# Nanobody swaps against a bacterial DUF1499 protein

The target was a bacterial DUF1499 domain-containing protein. Its site joined a hydrophobic N-terminal tail, a largely nonpolar loop running into a strand, and a second strand leading into a more polar loop.

Target sequence: MPLLSLSGQRPTSLGLKKNQLTPCPNTPNCVCSQDPDPGHQIDPLTFEGTPKEAFAKLKTILADTGNAEIIQETRNYIYAEFTSGLMGFVDDVEFYLDNRAKVIQVRSASRLGKSDLGANKSRVKSIQKKLKKA

Starting binder, a 117-residue nanobody (VHH): EVQLVESGGGLVQPGGSLRLSCAASGGTSSSYAMGWFRQAPGKEREFVAAIHWFRDYAAYADSVKGRFTISADNSKNTAYLQMNSLKPEDTAVYYCAKIHSVYSADWGQGTLVTVSS

Structure prediction before any mutation:
Amino acid sequence: MPLLSLSGQRPTSLGLKKNQLTPCPNTPNCVCSQDPDPGHQIDPLTFEGTPKEAFAKLKTILADTGNAEIIQETRNYIYAEFTSGLMGFVDDVEFYLDNRAKVIQVRSASRLGKSDLGANKSRVKSIQKKLKKA
Amino acid sequence: EVQLVESGGGLVQPGGSLRLSCAASGGTSSSYAMGWFRQAPGKEREFVAAIHWFRDYAAYADSVKGRFTISADNSKNTAYLQMNSLKPEDTAVYYCAKIHSVYSADWGQGTLVTVSS
């Protein structure tokens, strides 16, 4: 039996709307590559090769990440939950394959709380490194 | 090795208030979370409240929401539980926990709270 798990309710605001990820709320625990606010901005994921190949590689990276679970997947969109070992907090991470820009747009946001000590930004940077690796 | 020392328990009348303290000492601050659990005679230990330092989030059991407030002083490695509007069913041994995962914590020895006329 778990001692304590604080996963919260899965947000209903996620997903693509007119080829856009939802802008971040006014808290520092969210980054989004399509957010115009510099306080939430992060570079989109870049890749070599075709967009289709890059998205397939991203799916493999997520499947190989022990605390990540893919919740929704389409041809151009992946939504994954990342679960903390401490208290079971969930960060909701979305990827949008932007074929016109040839990047993967990304949003990483904590479901509960107000701050994240840079965890969402660090996660995206870690995924970028893995995506570029041979 | 982390040591946890609870204080502030005692006898109080229904409707009264108590403030519990839990000081953590020893070891490095590797956990971002502290909490309170309680165990009444003949019952299993149950969650009361927890606080996460850097996420700035506090969680409460439904039975204590609106009556209890958890807080922390990270500079002193101390968590507090303010218990207001106490009821006889709040009678229990209250344990402080330094939470390491959803399955593990370091525990204090407990402090008795008795709510009785």

Nothing was tested at the bench, so all structures and outcomes here are computed predictions. Numbering is sequential along each chain and follows no antibody scheme.

In the starting model, the binder's CDR2 lay across target M87, F89, D91 and the stretch from S110 to L117. CDR3 met target M87 and the tail, M1 to L4. Binder framework residues F37, F47 and W107 covered the tail's leucines, and CDR1 reached target L86. Each trial made one or two swaps in the working design, meaning the best so far, and was compared with it.

## Trial 1: A105->H

The CDR3 swap A105->H scored below the starting design and was dropped. Alanine had only grazed target L3, and the histidine variant could not be placed reliably on the target. A ring may have been too bulky beside the tail, though so slight a contact explained little.

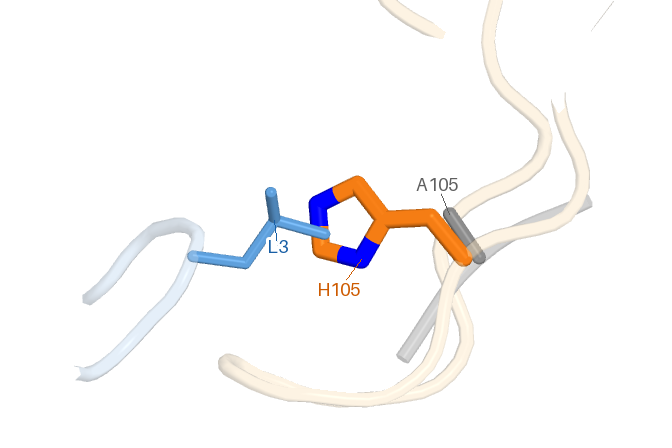
Binder A105->H near target L3, overlaid on the earlier pose, with the old side chain gray, the new one orange and target residues blue. Dashes in these pictures mark polar contacts in a single prediction; the discussion ignores those that don't recur across predictions.

## Trial 2: R55->D/V102->T

R55->D/V102->T was predicted to be deleterious and was not kept. In CDR2, R55 had rested on target F89, formed a salt bridge with D91 and hydrogen-bonded to S110 and the K114 backbone. In CDR3, V102 had bonded backbone to backbone with target L3 and nestled against L4 and M87. The variant had no dependable pose. Aspartate would plausibly repel target D91, but its effect could not be separated from that of the more polar threonine.

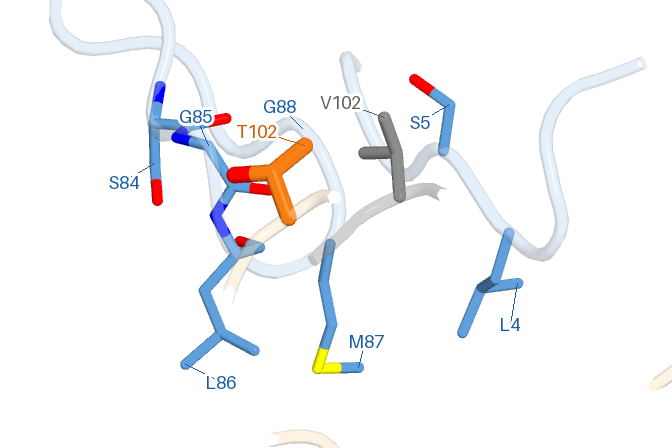
Binder V102->T overlaid on the earlier pose, among target residues including L4, S5, L86 and M87.

## Trial 3: S101->N

With S101->N in CDR3, the nanobody was predicted to bind worse, so serine stayed. It had lightly brushed target L3, L86 and M87, while the asparagine variant's placement was uncertain. A small residue may fit best where the target's tail and nonpolar loop meet.

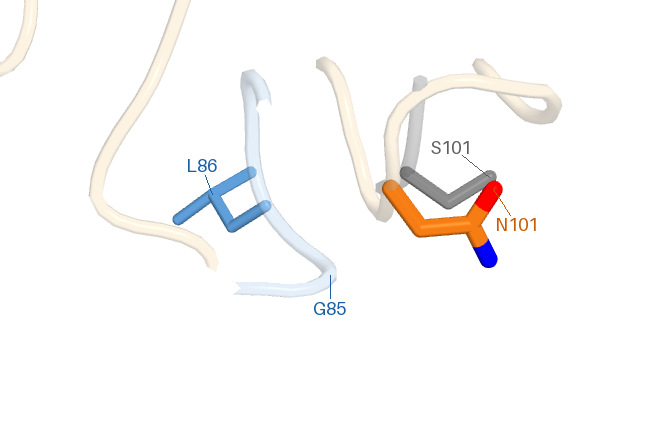
Binder S101->N beside target G85 and L86.

## Trial 4: V102->Y/S104->L

The CDR3 pair V102->Y/S104->L was expected to hurt and was discarded. Valine had fitted against target L4 and M87, whereas serine had only skimmed L3. No trustworthy complex emerged with the larger side chains. Crowding around the tail was a possible cause, and either swap could have produced it.

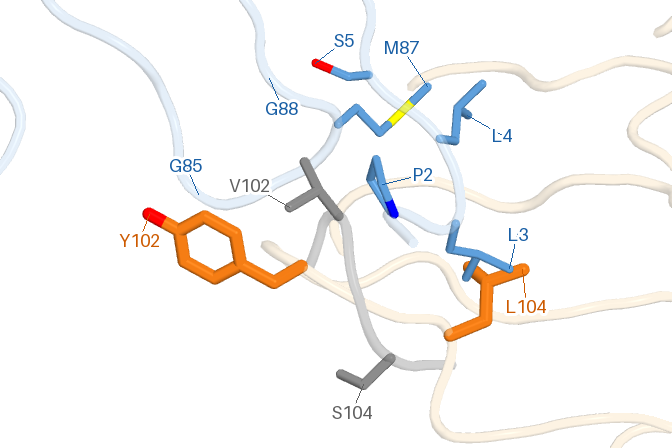
Binder V102->Y/S104->L superposed on the earlier pose, with target residues including P2, L3, L4 and M87.

## Trial 5: Y103->L

Y103->L scored below the working design, which remained the starting sequence. This CDR3 tyrosine had lain against target M1 and P2, and the leucine variant found no convincing position. Aromatic rings stack well on proline, so leucine may have lacked the flat face that suited the tip of the tail.

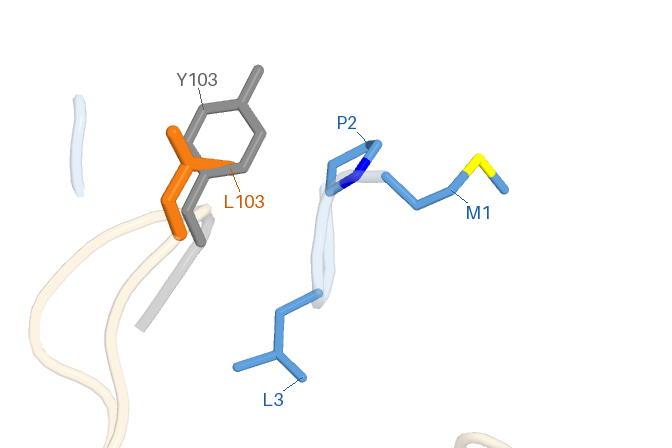
Binder Y103->L laid over the earlier pose, with target M1, P2 and L3.

## Trial 6: Y32->R/A50->V

Y32->R/A50->V was predicted to be beneficial and became the working design. In CDR1, tyrosine had leaned on target L86, but arginine made no lasting contact. In CDR2, alanine had hardly reached target L4, and valine now sat against it. Binder H52 also lost its contact with target M87. Filling a nonpolar gap beside L4 was a plausible gain, although neither swap was tried alone.

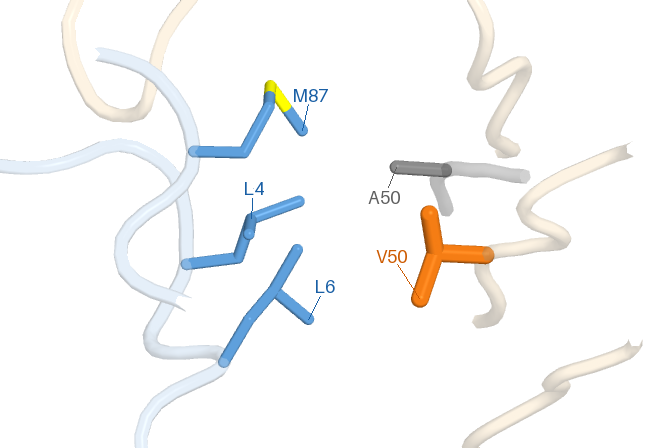
Binder A50->V with target L4, L6 and M87.

## Trial 7: F54->G/R55->E

The CDR2 variant F54->G/R55->E was predicted to bind far worse and was set aside. F54 had covered target L117 and hydrogen-bonded through its backbone to S115. R55 had held the salt bridge to target D91, and its backbone now paired with both K114 and S115. The variant could not be positioned with confidence. Glutamate near an aspartate and a loop loosened by glycine may both have contributed.

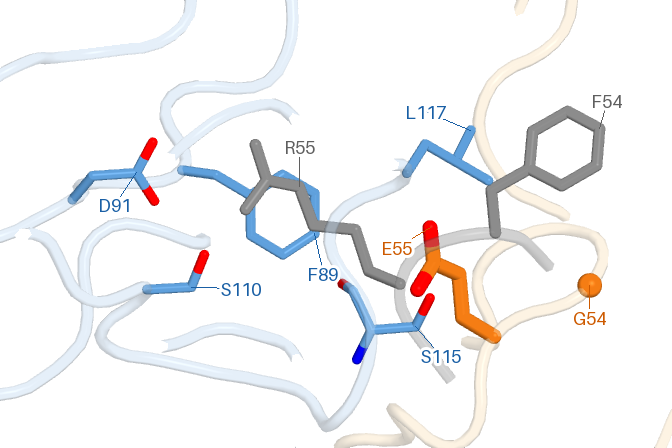
Binder F54->G/R55->E overlaid on the earlier pose, with target F89, D91, S110, S115 and L117.

## Trial 8: R55->K/Y57->D

R55->K/Y57->D scored far below the working design and was not carried forward. Near R55 in CDR2, Y57 had spread over target F89, L112 and G113. The model gave no reliable arrangement for the variant. Lysine kept the charge but changed the hydrogen-bonding geometry, while aspartate offered a short, charged group to a nonpolar patch. Either could have accounted for the loss.

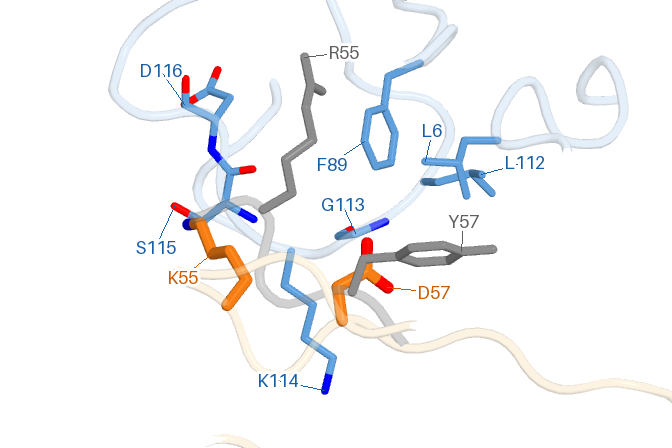
Binder R55->K/Y57->D superposed on the earlier pose, with target L6, F89 and L112 through D116.

## Trial 9: V102->P/A105->G

V102->P/A105->G in CDR3 was expected to hurt, and both swaps were dropped. In the working design, V102 had touched target P2 and M87 and made backbone hydrogen bonds with L3 and L86, while A105 was at the fringe of L3. The variant's pose was unresolved. Proline has no backbone NH to donate and may have disrupted the pairing, though glycine could also have made the loop too flexible.

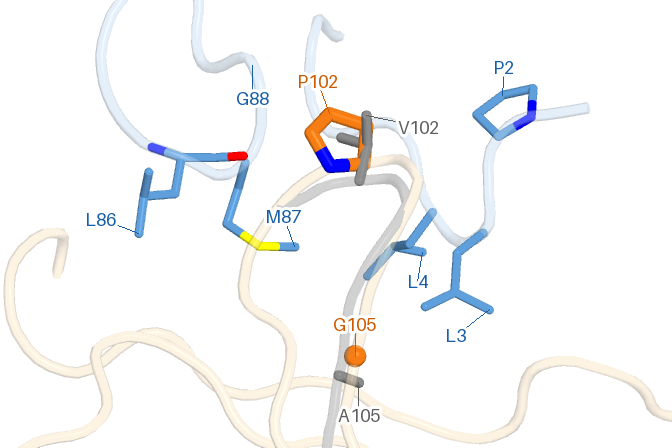
Binder V102->P/A105->G with target P2 through L4 and L86 through G88.

## Trial 10: Y103->W

Y103->W was predicted to be neutral, so the working design kept tyrosine. Tryptophan lay against target M1 and P2 just as tyrosine had. Set beside the poorer result for leucine, this suggested that an aromatic face mattered here and that a larger ring added little.

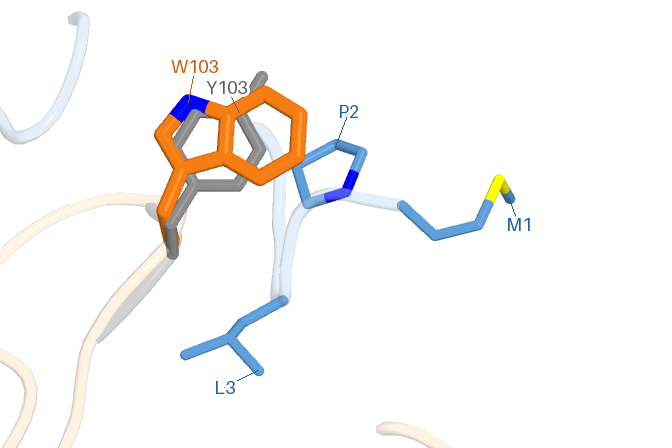
Binder Y103->W beside target M1, P2 and L3.

## Trial 11: R55->K

On its own, R55->K was predicted to be strongly deleterious, and arginine stayed. It had engaged target F89, D91 and S110 together, along with the K114 and S115 backbone, whereas the lysine variant had no credible placement. Positive charge was evidently insufficient. Arginine's flat guanidinium group can lie on a ring while donating hydrogen bonds in several directions, which lysine probably could not reproduce. This swap alone could have explained the large drop in trial 8, leaving the cost of Y57->D unknown.

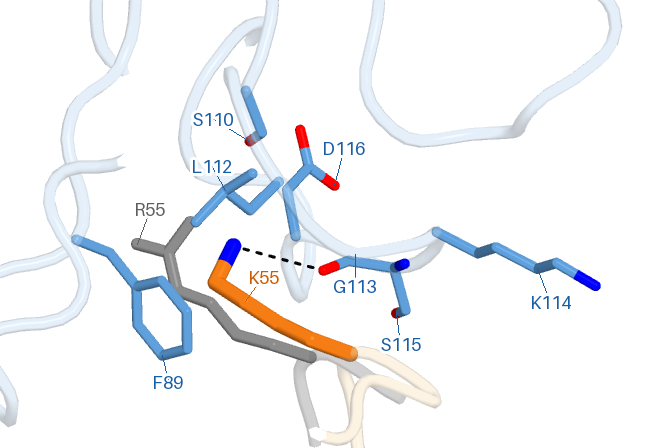
Binder R55->K with target F89, S110 and L112 through D116.

## Trial 12: F54->P

F54->P scored above the working design and was adopted. Phenylalanine's backbone hydrogen bond to target S115 and its close contact with L117 gave way to glancing contacts with S115, D116 and L117. Binder H52 regained target M87. The thinner local contacts did not explain the gain. Proline may have stiffened CDR2 in a shape that presented neighboring R55 well.

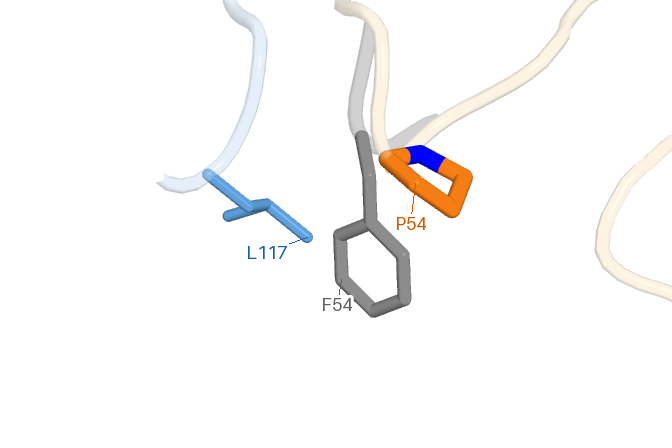
Binder F54->P next to target L117.

## Trial 13: H52->D

The CDR2 swap H52->D scored about level with the working design and was not taken up. Histidine had contacted target M87 and F89, and aspartate retained only F89. The contact with M87 therefore seemed dispensable at this position, consistent with its disappearance in trial 6.

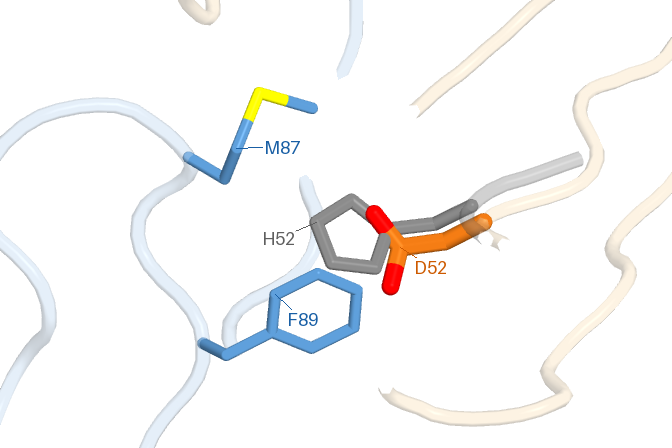
Binder H52->D with target M87 and F89.

## Trial 14: A59->G/S104->T

A59->G/S104->T was expected to help, and both swaps entered the working design. Position 59 in CDR2 had no persistent target contact as either alanine or glycine. Position 104 in CDR3 merely brushed target L3 before and after. The contacts at these positions did not explain the improvement, and neither swap could be credited separately.

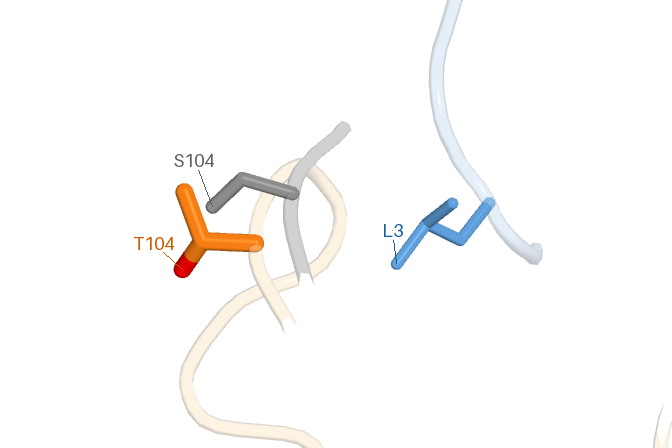
Binder S104->T near target L3.

## Trial 15: Y103->P/T104->E

With Y103->P/T104->E, the nanobody was predicted to bind far worse, and the working design stood. Tyrosine's close fit on target M1 and P2 shrank to proline's faint contact with M1 and L3, and glutamate lost threonine's light touch on L3. Elsewhere, binder V102 lost its backbone bond to target L3, binder I99 left target L4, and binder H52 left target M87. Together the swaps seemed to distort CDR3 and loosen its hold on the tail.

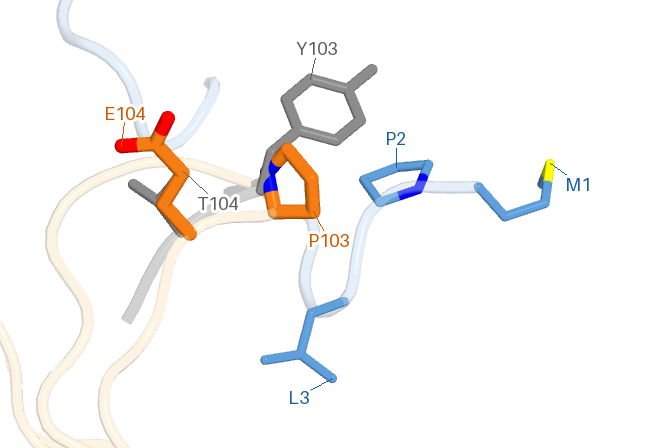
Binder Y103->P/T104->E with target M1, P2 and L3.

## Trial 16: P54->I/V102->T

P54->I/V102->T was predicted to be deleterious and was not retained. Isoleucine rested on target L117, as proline by then did. Threonine kept most of valine's contacts, losing target P2 but adding S5 and a backbone bond to L4. Meanwhile, binder R55 traded its hydrogen bond with target S110 for one with S84, and binder H52 and I99 lost target M87 and L4, respectively. These shifts may have outweighed the new contacts, and either swap could have caused them.

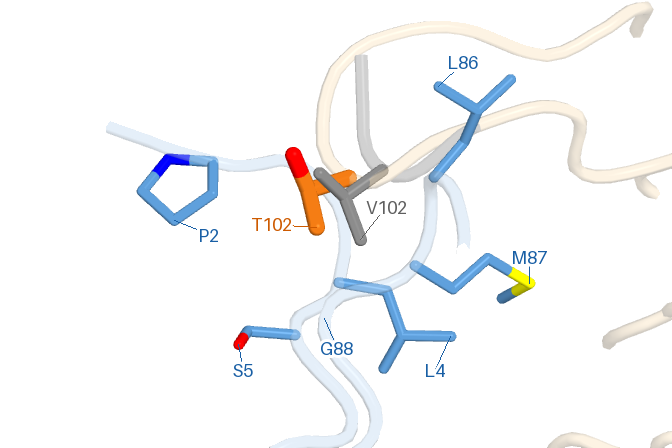
Binder V102->T with target P2, L4, S5 and L86 through G88.

## The combined swaps: Y32->R/A50->V/F54->P/A59->G/S104->T

The best design overall came from trial 14 and carried the swaps from trials 6 and 12 as well. It scored far above the starting nanobody, and its interface was modelled with confidence.

Final sequence: EVQLVESGGGLVQPGGSLRLSCAASGGTSSSRAMGWFRQAPGKEREFVAVIHWPRDYAGYADSVKGRFTISADNSKNTAYLQMNSLKPEDTAVYYCAKIHSVYTADWGQGTLVTVSS

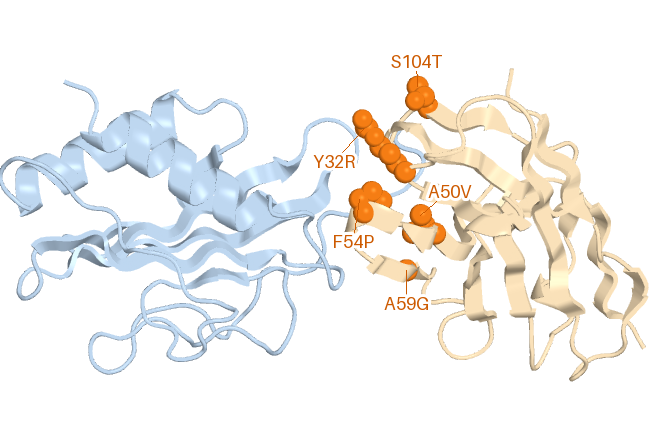
The whole final complex, with the target pale blue, the binder pale orange and side chains that differ from the start shown as orange spheres.

## What this target wants from a binder

In CDR2, the predictions most clearly favored arginine at binder position 55, meeting target F89, D91 and S110 while its backbone paired with K114 and S115. Proline was preferred over phenylalanine at 54, and position 52 accepted histidine or aspartate. Binder Y57 covered target L6, F89, L112 and G113, which suggested a need for a broad hydrophobic side chain, though it was never swapped alone.

In CDR3, the predictions favored an aromatic ring at 103 against target M1 and P2, and small residues at 101 and 105. Valine at 102 bridged the tail and the nonpolar loop, with backbone bonds to target L3 and L86. Every variant replacing it scored lower, but each also carried a second swap. Binder F37 and W107 gave target L3 a hydrophobic seat, as F47, V50 and I99 did for target L4. R32 with V50, and G59 with T104, were supported only as pairs.

The predictions argued against replacing binder R55, even with lysine, giving up the ring at 103, or enlarging 101 or 105. Less directly, they also disfavored acidic residues facing target D91 and proline at binder 102 or 103, where CDR3 ran alongside the target's tail.